Nanobody variants against a Paracoccus SecDF P1 head subdomain protein

The surface covered by the binder is a patch of strands and loops, with a small contribution from a helix, on a SecDF P1 head subdomain domain-containing protein from Paracoccus. The binder is a 114-residue nanobody. All structures and binding effects here are computed, not measured.

Target sequence: MSLIRPIIAGAMTLLALVSPAMAETLNLRVTGGQISDSGDTLNVELARQSQRDFATFTQLHVGQRMAIMLDDKVLISPMLRGPIFASSGQLSLPLLLSPEEVVALRDRLGSGKLFLRVTAPAQ

Starting nanobody: DVQLQESGGGLVQAGGSLRLSCAASGSFSSNAMVGWWRQAPGKEREFVARIIRGRNIKLADSVKGRFTISIDSAENTLALQMNRLKPEDTAVYYCFAIQILEYWGQGTQVTVSS

Predicted structure:
């Protein structure tokens, strides 16, 4: 009688095992970079572990739309057609920021405390 | 990856017009930057024009009032309309895109004779 409870609980936890679809998130540590003179391009250098993580993440999410975010702002959201290998360790991202926001971002790049967030649908 | 191919270059007399096109093999994000740079012989590449999100336009001062940039996002086609061309506009014109990486076309020659 009591040994059947674990099996029935296993069947009951089938409902608990049905997780809702969720976004998968990756944080990229930025070790350096610069903003173009016009303020419309962010060039970032990634920490080595972040370079590897990004390559793996894009490989796992081929066929899905990915977003790269600065704080809560989406910088770019392409459909992934294949893995992305930033072999140089650098990304180039478009910016639409006010002049004041560009100044603040340059300060953050200089501080070494900048992260980018990458999101895609959970598998 | 995105592959870019320019077309529409050629020889034109000063005061004439040309329209450059850039076809993309992939799709751009709505947030992508696309545009044009040029390089004259013996000079560094110089910025010409770019558009972000299909609407935020910047032109180099040297081409304002003469050049117009546009994009047809349904066809992934970028265009540069060049009017009142001058000999100093002679260059190889490169299409570029910035998404996650930087992508460049192979270039198209524009020659403006006096």
């Amino acid at each position: 009688m009591s040994l059947i409870r674990p099996i029935i609980a296993g069947a009951m936890t089938l409902l608990a095992l049905v997780s809702p679809a969720m976004a998968e998130t990756l944080n990229l540590r930025v070790t350096g970079g610069q903003i173009s003179d016009s303020g419309d391009t962010l060039n970032v250098e990634l920490a080595r572990q972040s370079q590897r993580d990004f390559a793996t993440f894009t490989q796992l999410h081929v066929g899905q739309r990915m977003a790269i975010m600065l704080d809560d702002k989406v910088l770019i959201s392409p459909m992934l057609r294949g893995p992305i290998f930033a072999s140089s360790g650098q990304l180039s991202l478009p910016l639409l920021l006010s002049p004041e926001e560009v100044v603040a971002l340059r300060d953050r790049l200089g501080s070494g405390k900048l992260f980018l967030r990458v999101t895609a649908p959970a598998q | 990856d995105v592959q870019l191919q320019e077309s529409g270059g050629g020889l034109v007399q000063a005061g004439g017009s040309l329209r450059l096109s850039c076809a993309a093999s992939g799709s751009f994000s709505s947030n992508a930057m696309v545009g044009w740079w040029r390089q004259a012989p013996g000079k560094e590449r110089e910025f010409v024009a770019r558009i972000i999100r299909g609407r935020n336009i910047k032109l180099a001062d040297s081409v304002k009032g003469r050049f117009t940039i546009s994009i047809d996002s349904a066809e992934n086609t970028l265009a540069l309309q060049m009017n009142r061309l001058k000999p100093e506009d002679t260059a190889v014109y490169y299409c570029f895109a910035i998404q996650i990486l930087e992508y460049w076309g192979q270039g198209t020659q524009v020659t403006v004779s006096s």

Numbering runs sequentially along each chain and follows no antibody scheme. Each variant is made from, and compared with, the best design so far, called the parent. Substitutions are always in the binder.

1. With Asn31 to Phe in CDR1 and Ile52 to Leu in CDR2, the complex is predicted to be much looser than the parent's. In the parent, Asn31 hydrogen-bonds to the backbone of target Val74 and Leu75, while Ile52 rests against target Leu96. The variant cannot be placed reliably on the target. Phe is bulkier than Asn and lacks its amide, but the change at 52 could also be responsible.

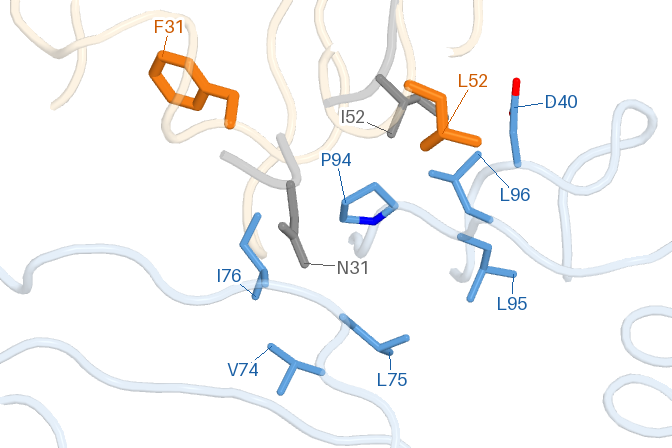
Asn31 to Phe and Ile52 to Leu, overlaid on the parent's pose near target Val74, Leu75, Ile76 and Leu96, with old side chains gray, new ones orange and target residues blue. These views use one predicted model apiece and draw its polar contacts as dashes; a bond that most other predictions lack is treated as absent in the text.

2. The binder is modified by Arg50 to Tyr in CDR2, and its predicted affinity falls sharply. Arg50 forms a salt bridge with target Asp40, which a neutral ring cannot reproduce. No dependable pose emerges, suggesting that the charge pair helps position the nanobody.

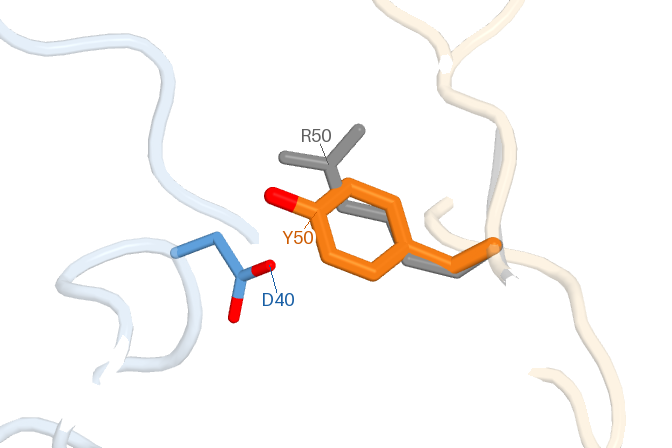
Arg50 to Tyr, overlaid on the parent's pose beside target Asp40.

3. The computed effect of Arg53 to Phe and Lys58 to Asn, both in CDR2, is strongly negative. Arg53 lies against target Leu96, and Lys58 only grazes target Ser38. The variant has no well-defined binding mode. It loses positive charge at both sites, but these modest contacts do not explain so large a drop.

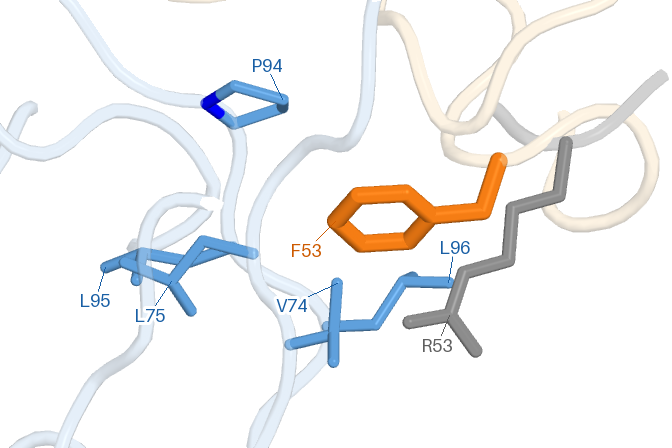
Arg53 to Phe, overlaid on the parent's pose near target Leu75, Pro94 and Leu96.

4. For the binder carrying Asn31 to Asp in CDR1 and Ile98 to Pro in CDR3, predicted association is heavily disfavored. Asn31 bonds to the target backbone and Ile98 packs against target Thr41, Ser92 and Leu93, whereas the variant finds no convincing pose. Asp lacks the side-chain hydrogen-bond donor of Asn, and Pro constrains the backbone, so either could be at fault.

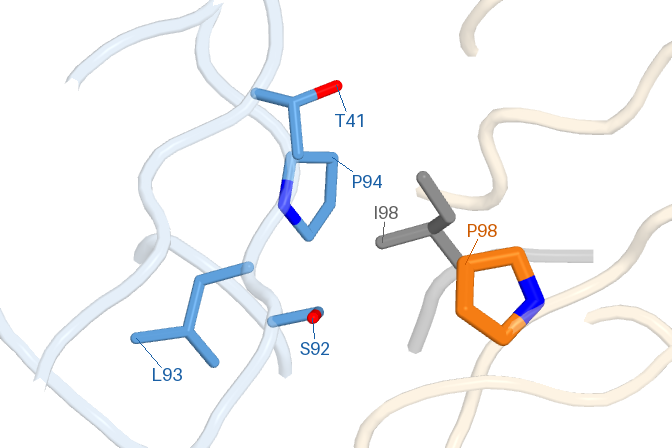
Ile98 to Pro, overlaid on the parent's pose among target Thr41, Ser92, Leu93 and Pro94.

5. The complex bearing Arg53 to Trp is likely no different in predicted strength from the parent's. Trp only brushes target Leu96, where Arg packed, and binder Ser29 loses its hydrogen bond to the backbone of target Ser77. Position 53 apparently accepts an aromatic ring, which casts some suspicion on the Lys58 substitution in variant 3.

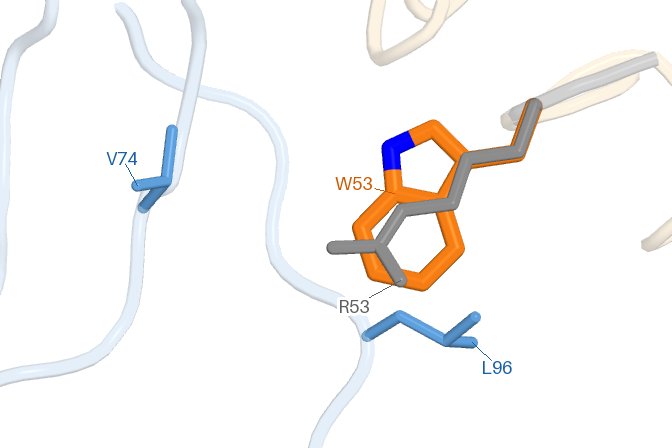
Arg53 to Trp, with target Val74 and Leu96.

6. Leu101 to Ile modifies CDR3, and modelled affinity drops steeply. Leu packs against target Ile84, while Ile gives up that contact and merely skims target Gln90 and Ser92. The residues are isomers, so shape is the likely cause: branching next to the backbone seems to suit this spot poorly.

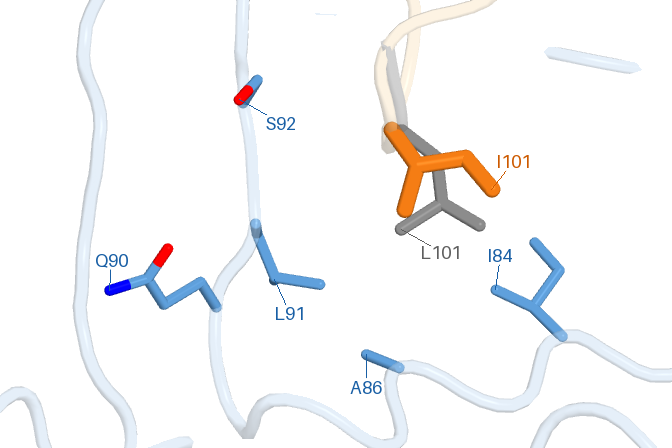
Leu101 to Ile, with target Ile84, Ala86, Gln90 and Ser92.

7. The predicted effect of Asn56 to Ser in CDR2 is neutral. The shorter Ser hardly reaches target Leu96, against which Asn packed. Binder Arg55 moves onto Leu96 as Arg53 leaves it, so the loop seems able to cover this leucine in several ways.

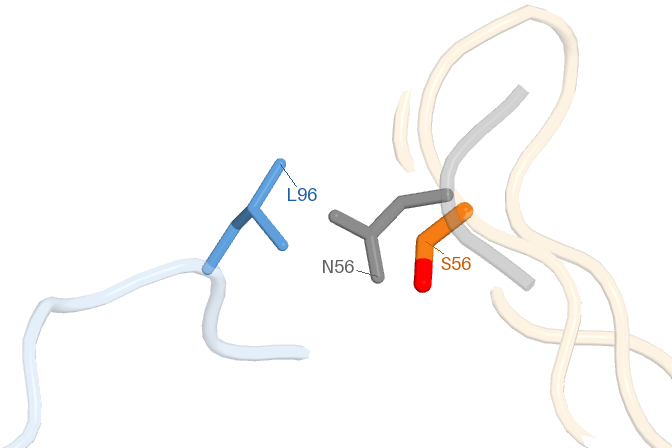
Asn56 to Ser, with target Leu96.

8. With Asn56 to Met in CDR2 and Glu102 to Ser in CDR3, computed association is disfavored relative to the parent. Met packs against target Leu96 as Asn does, and Ser, like Glu, has only glancing contact with target Ser92. The contacts leave the decline unexplained.

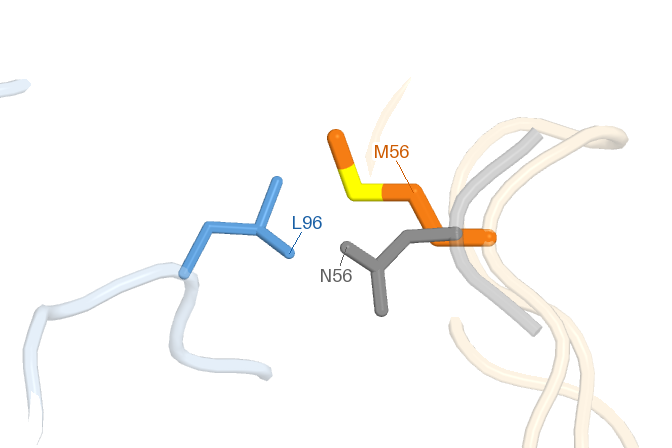
Asn56 to Met, with target Leu96.

9. The complex with Ser27 to Phe and Ser29 to Lys, both in CDR1, is expected to be far looser. Ser27 just reaches target Arg81, while Ser29 sits against target Ile76 and Pro78 and hydrogen-bonds to the Ser77 backbone. The variant's placement is uncertain. A long, charged Lys may not fit the niche that Ser29 occupies, though the substitutions are not separated.

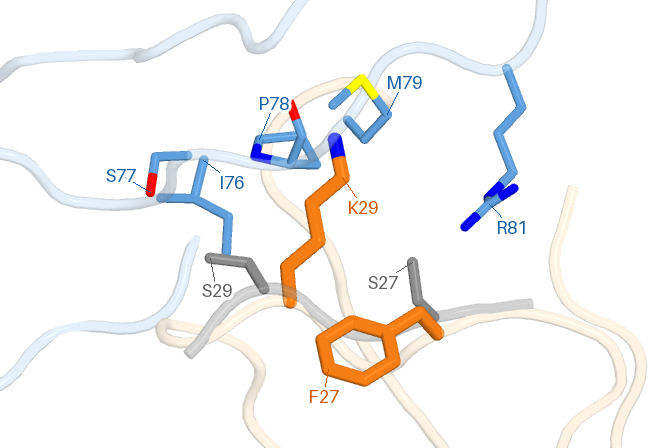
Ser27 to Phe and Ser29 to Lys, overlaid on the parent's pose near target Ile76, Ser77, Pro78 and Arg81.

10. Ser27 to Trp is introduced, and predicted affinity holds steady. Trp makes no lasting contact, where Ser grazed target Arg81. Binder Ser29 loses its hydrogen bond and Asn31 its packing on target Leu75 and Ile76, at little apparent cost. Tolerance of a large ring here points toward Lys29 as the problem in variant 9.

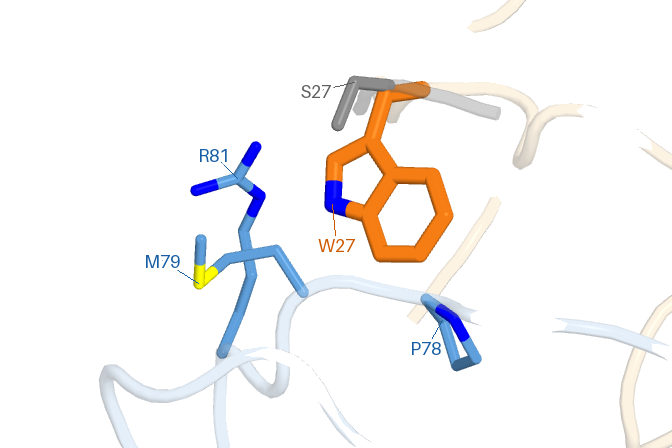
Ser27 to Trp, with target Pro78, Met79 and Arg81.

11. The modelled effect of Arg50 to Met is strongly negative. Met is long and flexible like Arg but cannot form the salt bridge to target Asp40, and no reliable pose results. Tyr fares the same way, so the missing charge is the simplest explanation for both.

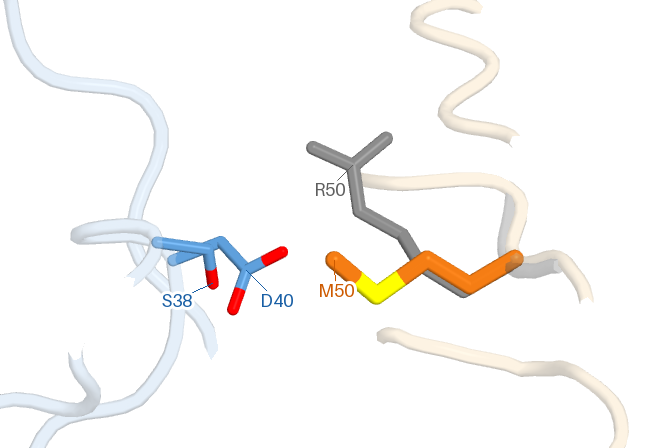
Arg50 to Met, overlaid on the parent's pose near target Ser38 and Asp40.

12. For the binder carrying Ile98 to Tyr, association is predicted to be strongly disfavored. Ile fits against target Thr41, Ser92 and Leu93, but with Tyr the nanobody settles into no clear position. The site probably needs a compact aliphatic side chain, consistent with the loss in the Pro98 variant.

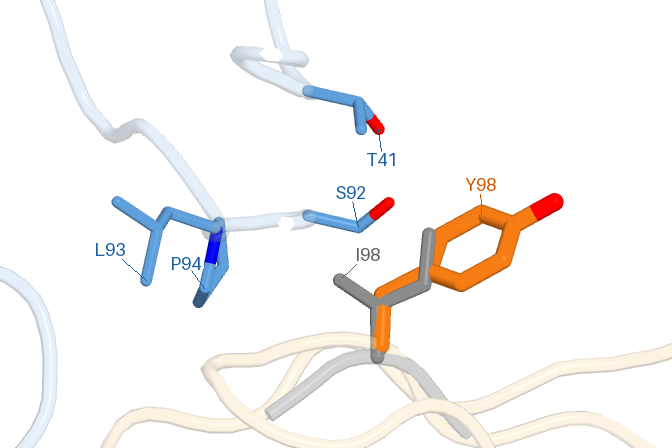
Ile98 to Tyr, overlaid on the parent's pose among target Thr41, Ser92, Leu93 and Pro94.

13. The complex bearing Arg53 to Tyr in CDR2 and Ile100 to Val in CDR3 is predicted to be tighter than the parent's. Val keeps Ile's packing on target Phe54, Ile68 and Ile84 and its backbone hydrogen bond with target Ser92, but no longer reaches Pro78. Tyr53 has no steady contact, where Arg met target Leu96, and binder Ser29 and Asn31 lose their hydrogen bonds to the target backbone. These losses do not account for the gain, and neither substitution can be credited alone. Both are carried forward in the new parent.

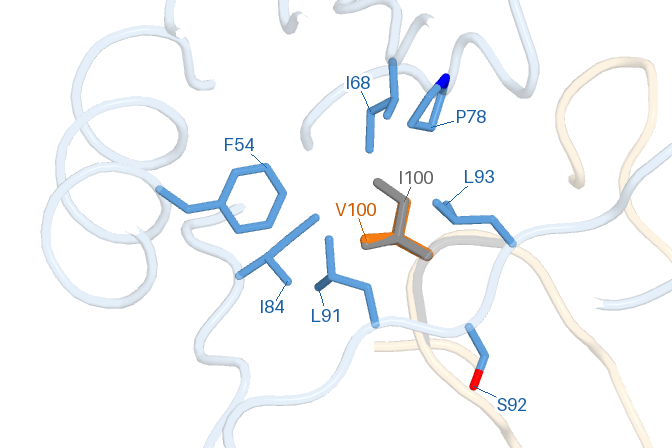
Ile100 to Val, with target Phe54, Ile68, Pro78, Ile84 and Ser92.

14. The binder is modified by Glu102 to Lys, and its computed affinity rises. Lys packs against target Ser92, which Glu scarcely reached, and binder Ile98 renews its contact with target Thr41. No new salt bridge appears, so the benefit may come from the long side chain helping to seat CDR3. This variant becomes the parent.

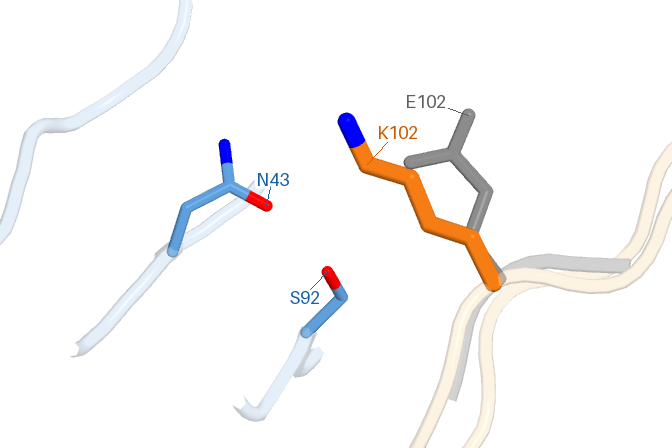
Glu102 to Lys, with target Asn43 and Ser92.

15. The predicted effect of Leu101 to Trp and Lys102 to Tyr is strongly negative. In this parent, Leu101 packs against target Ile84 and Ala86, and Lys102 against target Ser92. The variant yields no trustworthy pose. Adjacent rings may crowd CDR3, and variant 6 suggests that position 101 is sensitive, but the contributions cannot be separated.

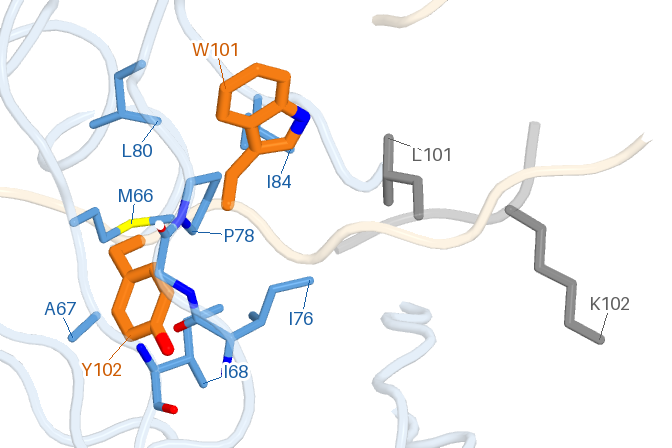
Leu101 to Trp and Lys102 to Tyr, overlaid on the parent's pose near target Ile68, Ile76, Pro78 and Ile84.

16. With Ile52 to Tyr and Tyr53 to Met, modelled association is less favorable than the parent's. Tyr52 extends Ile's contact with target Leu96 to Pro94 and Leu95, and binder Ile98 also reaches Pro94. Met53 makes no steady contact, whereas Tyr53 rests on Leu96 in this parent. The wider packing may not compensate for losing the ring at 53, though neither change is tested alone.

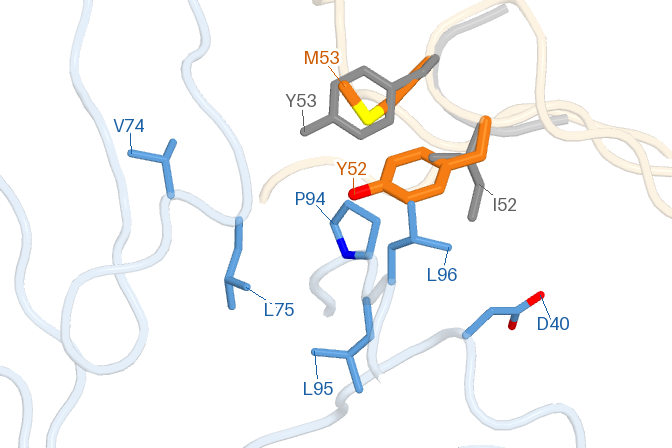
Ile52 to Tyr and Tyr53 to Met, with target Leu75, Pro94, Leu95 and Leu96.

17. The complex bearing Ala32 to Gly in CDR1 is expected to be tighter than the parent's. Ala lightly touches target Ile76, and Gly grazes both Ile76 and Pro94. The larger changes are elsewhere: binder Ser27 and Tyr53 gain hydrogen bonds to the backbone of target Arg81 and Pro94, respectively, and Ile98 packs against Pro94. Removing the methyl group may give the loops room or flexibility to settle closer. The substitution is kept.

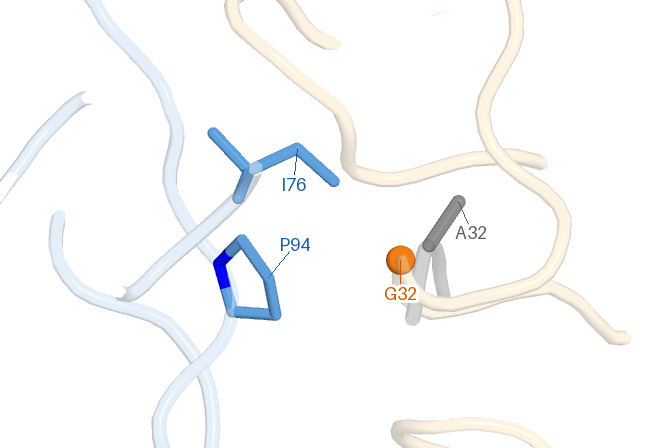
Ala32 to Gly, with target Ile76 and Pro94.

Variant 17 is the best design overall, combining Ala32 to Gly, Arg53 to Tyr, Ile100 to Val and Glu102 to Lys. It is predicted to bind far better than the starting nanobody, with a confidently modelled interface.

Final nanobody: DVQLQESGGGLVQAGGSLRLSCAASGSFSSNGMVGWWRQAPGKEREFVARIIYGRNIKLADSVKGRFTISIDSAENTLALQMNRLKPEDTAVYYCFAIQVLKYWGQGTQVTVSS

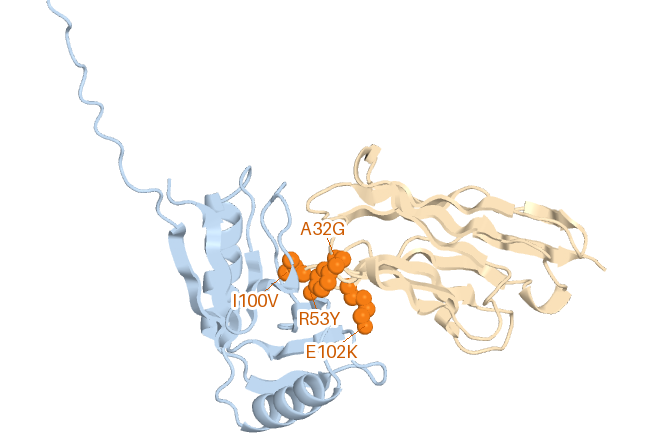
The whole final complex, with the target pale blue, the binder pale orange and side chains that differ from the start as orange spheres.

The predictions favor a binder anchored by aliphatic CDR3 side chains and a salt bridge. Binder Ile98 covers target Thr41 and Ser92 through Pro94. Val100 meets target Phe54, Ile68 and Ile84 while pairing its backbone with Ser92, and Leu101 lies against target Ile84, Ala86 and Leu91. Arg50 supplies the positive charge for target Asp40.

Around these anchors, the models favor small CDR1 residues, with Gly at 32 and Ser29 against target Ile76 and Pro78. Lys is preferred to Glu at 102, although its contact with Ser92 is not prominent in the final model. Tyr53 ends up packing on target Leu75, Pro94 and Leu96 and hydrogen-bonding to the backbone of Leu75 and Pro94, but its benefit is never isolated. In the starting design, positions 27, 53 and 56 each tolerate a substitution. The clearest things to avoid are a neutral residue at 50, a bulky ring at 98 and Ile at 101.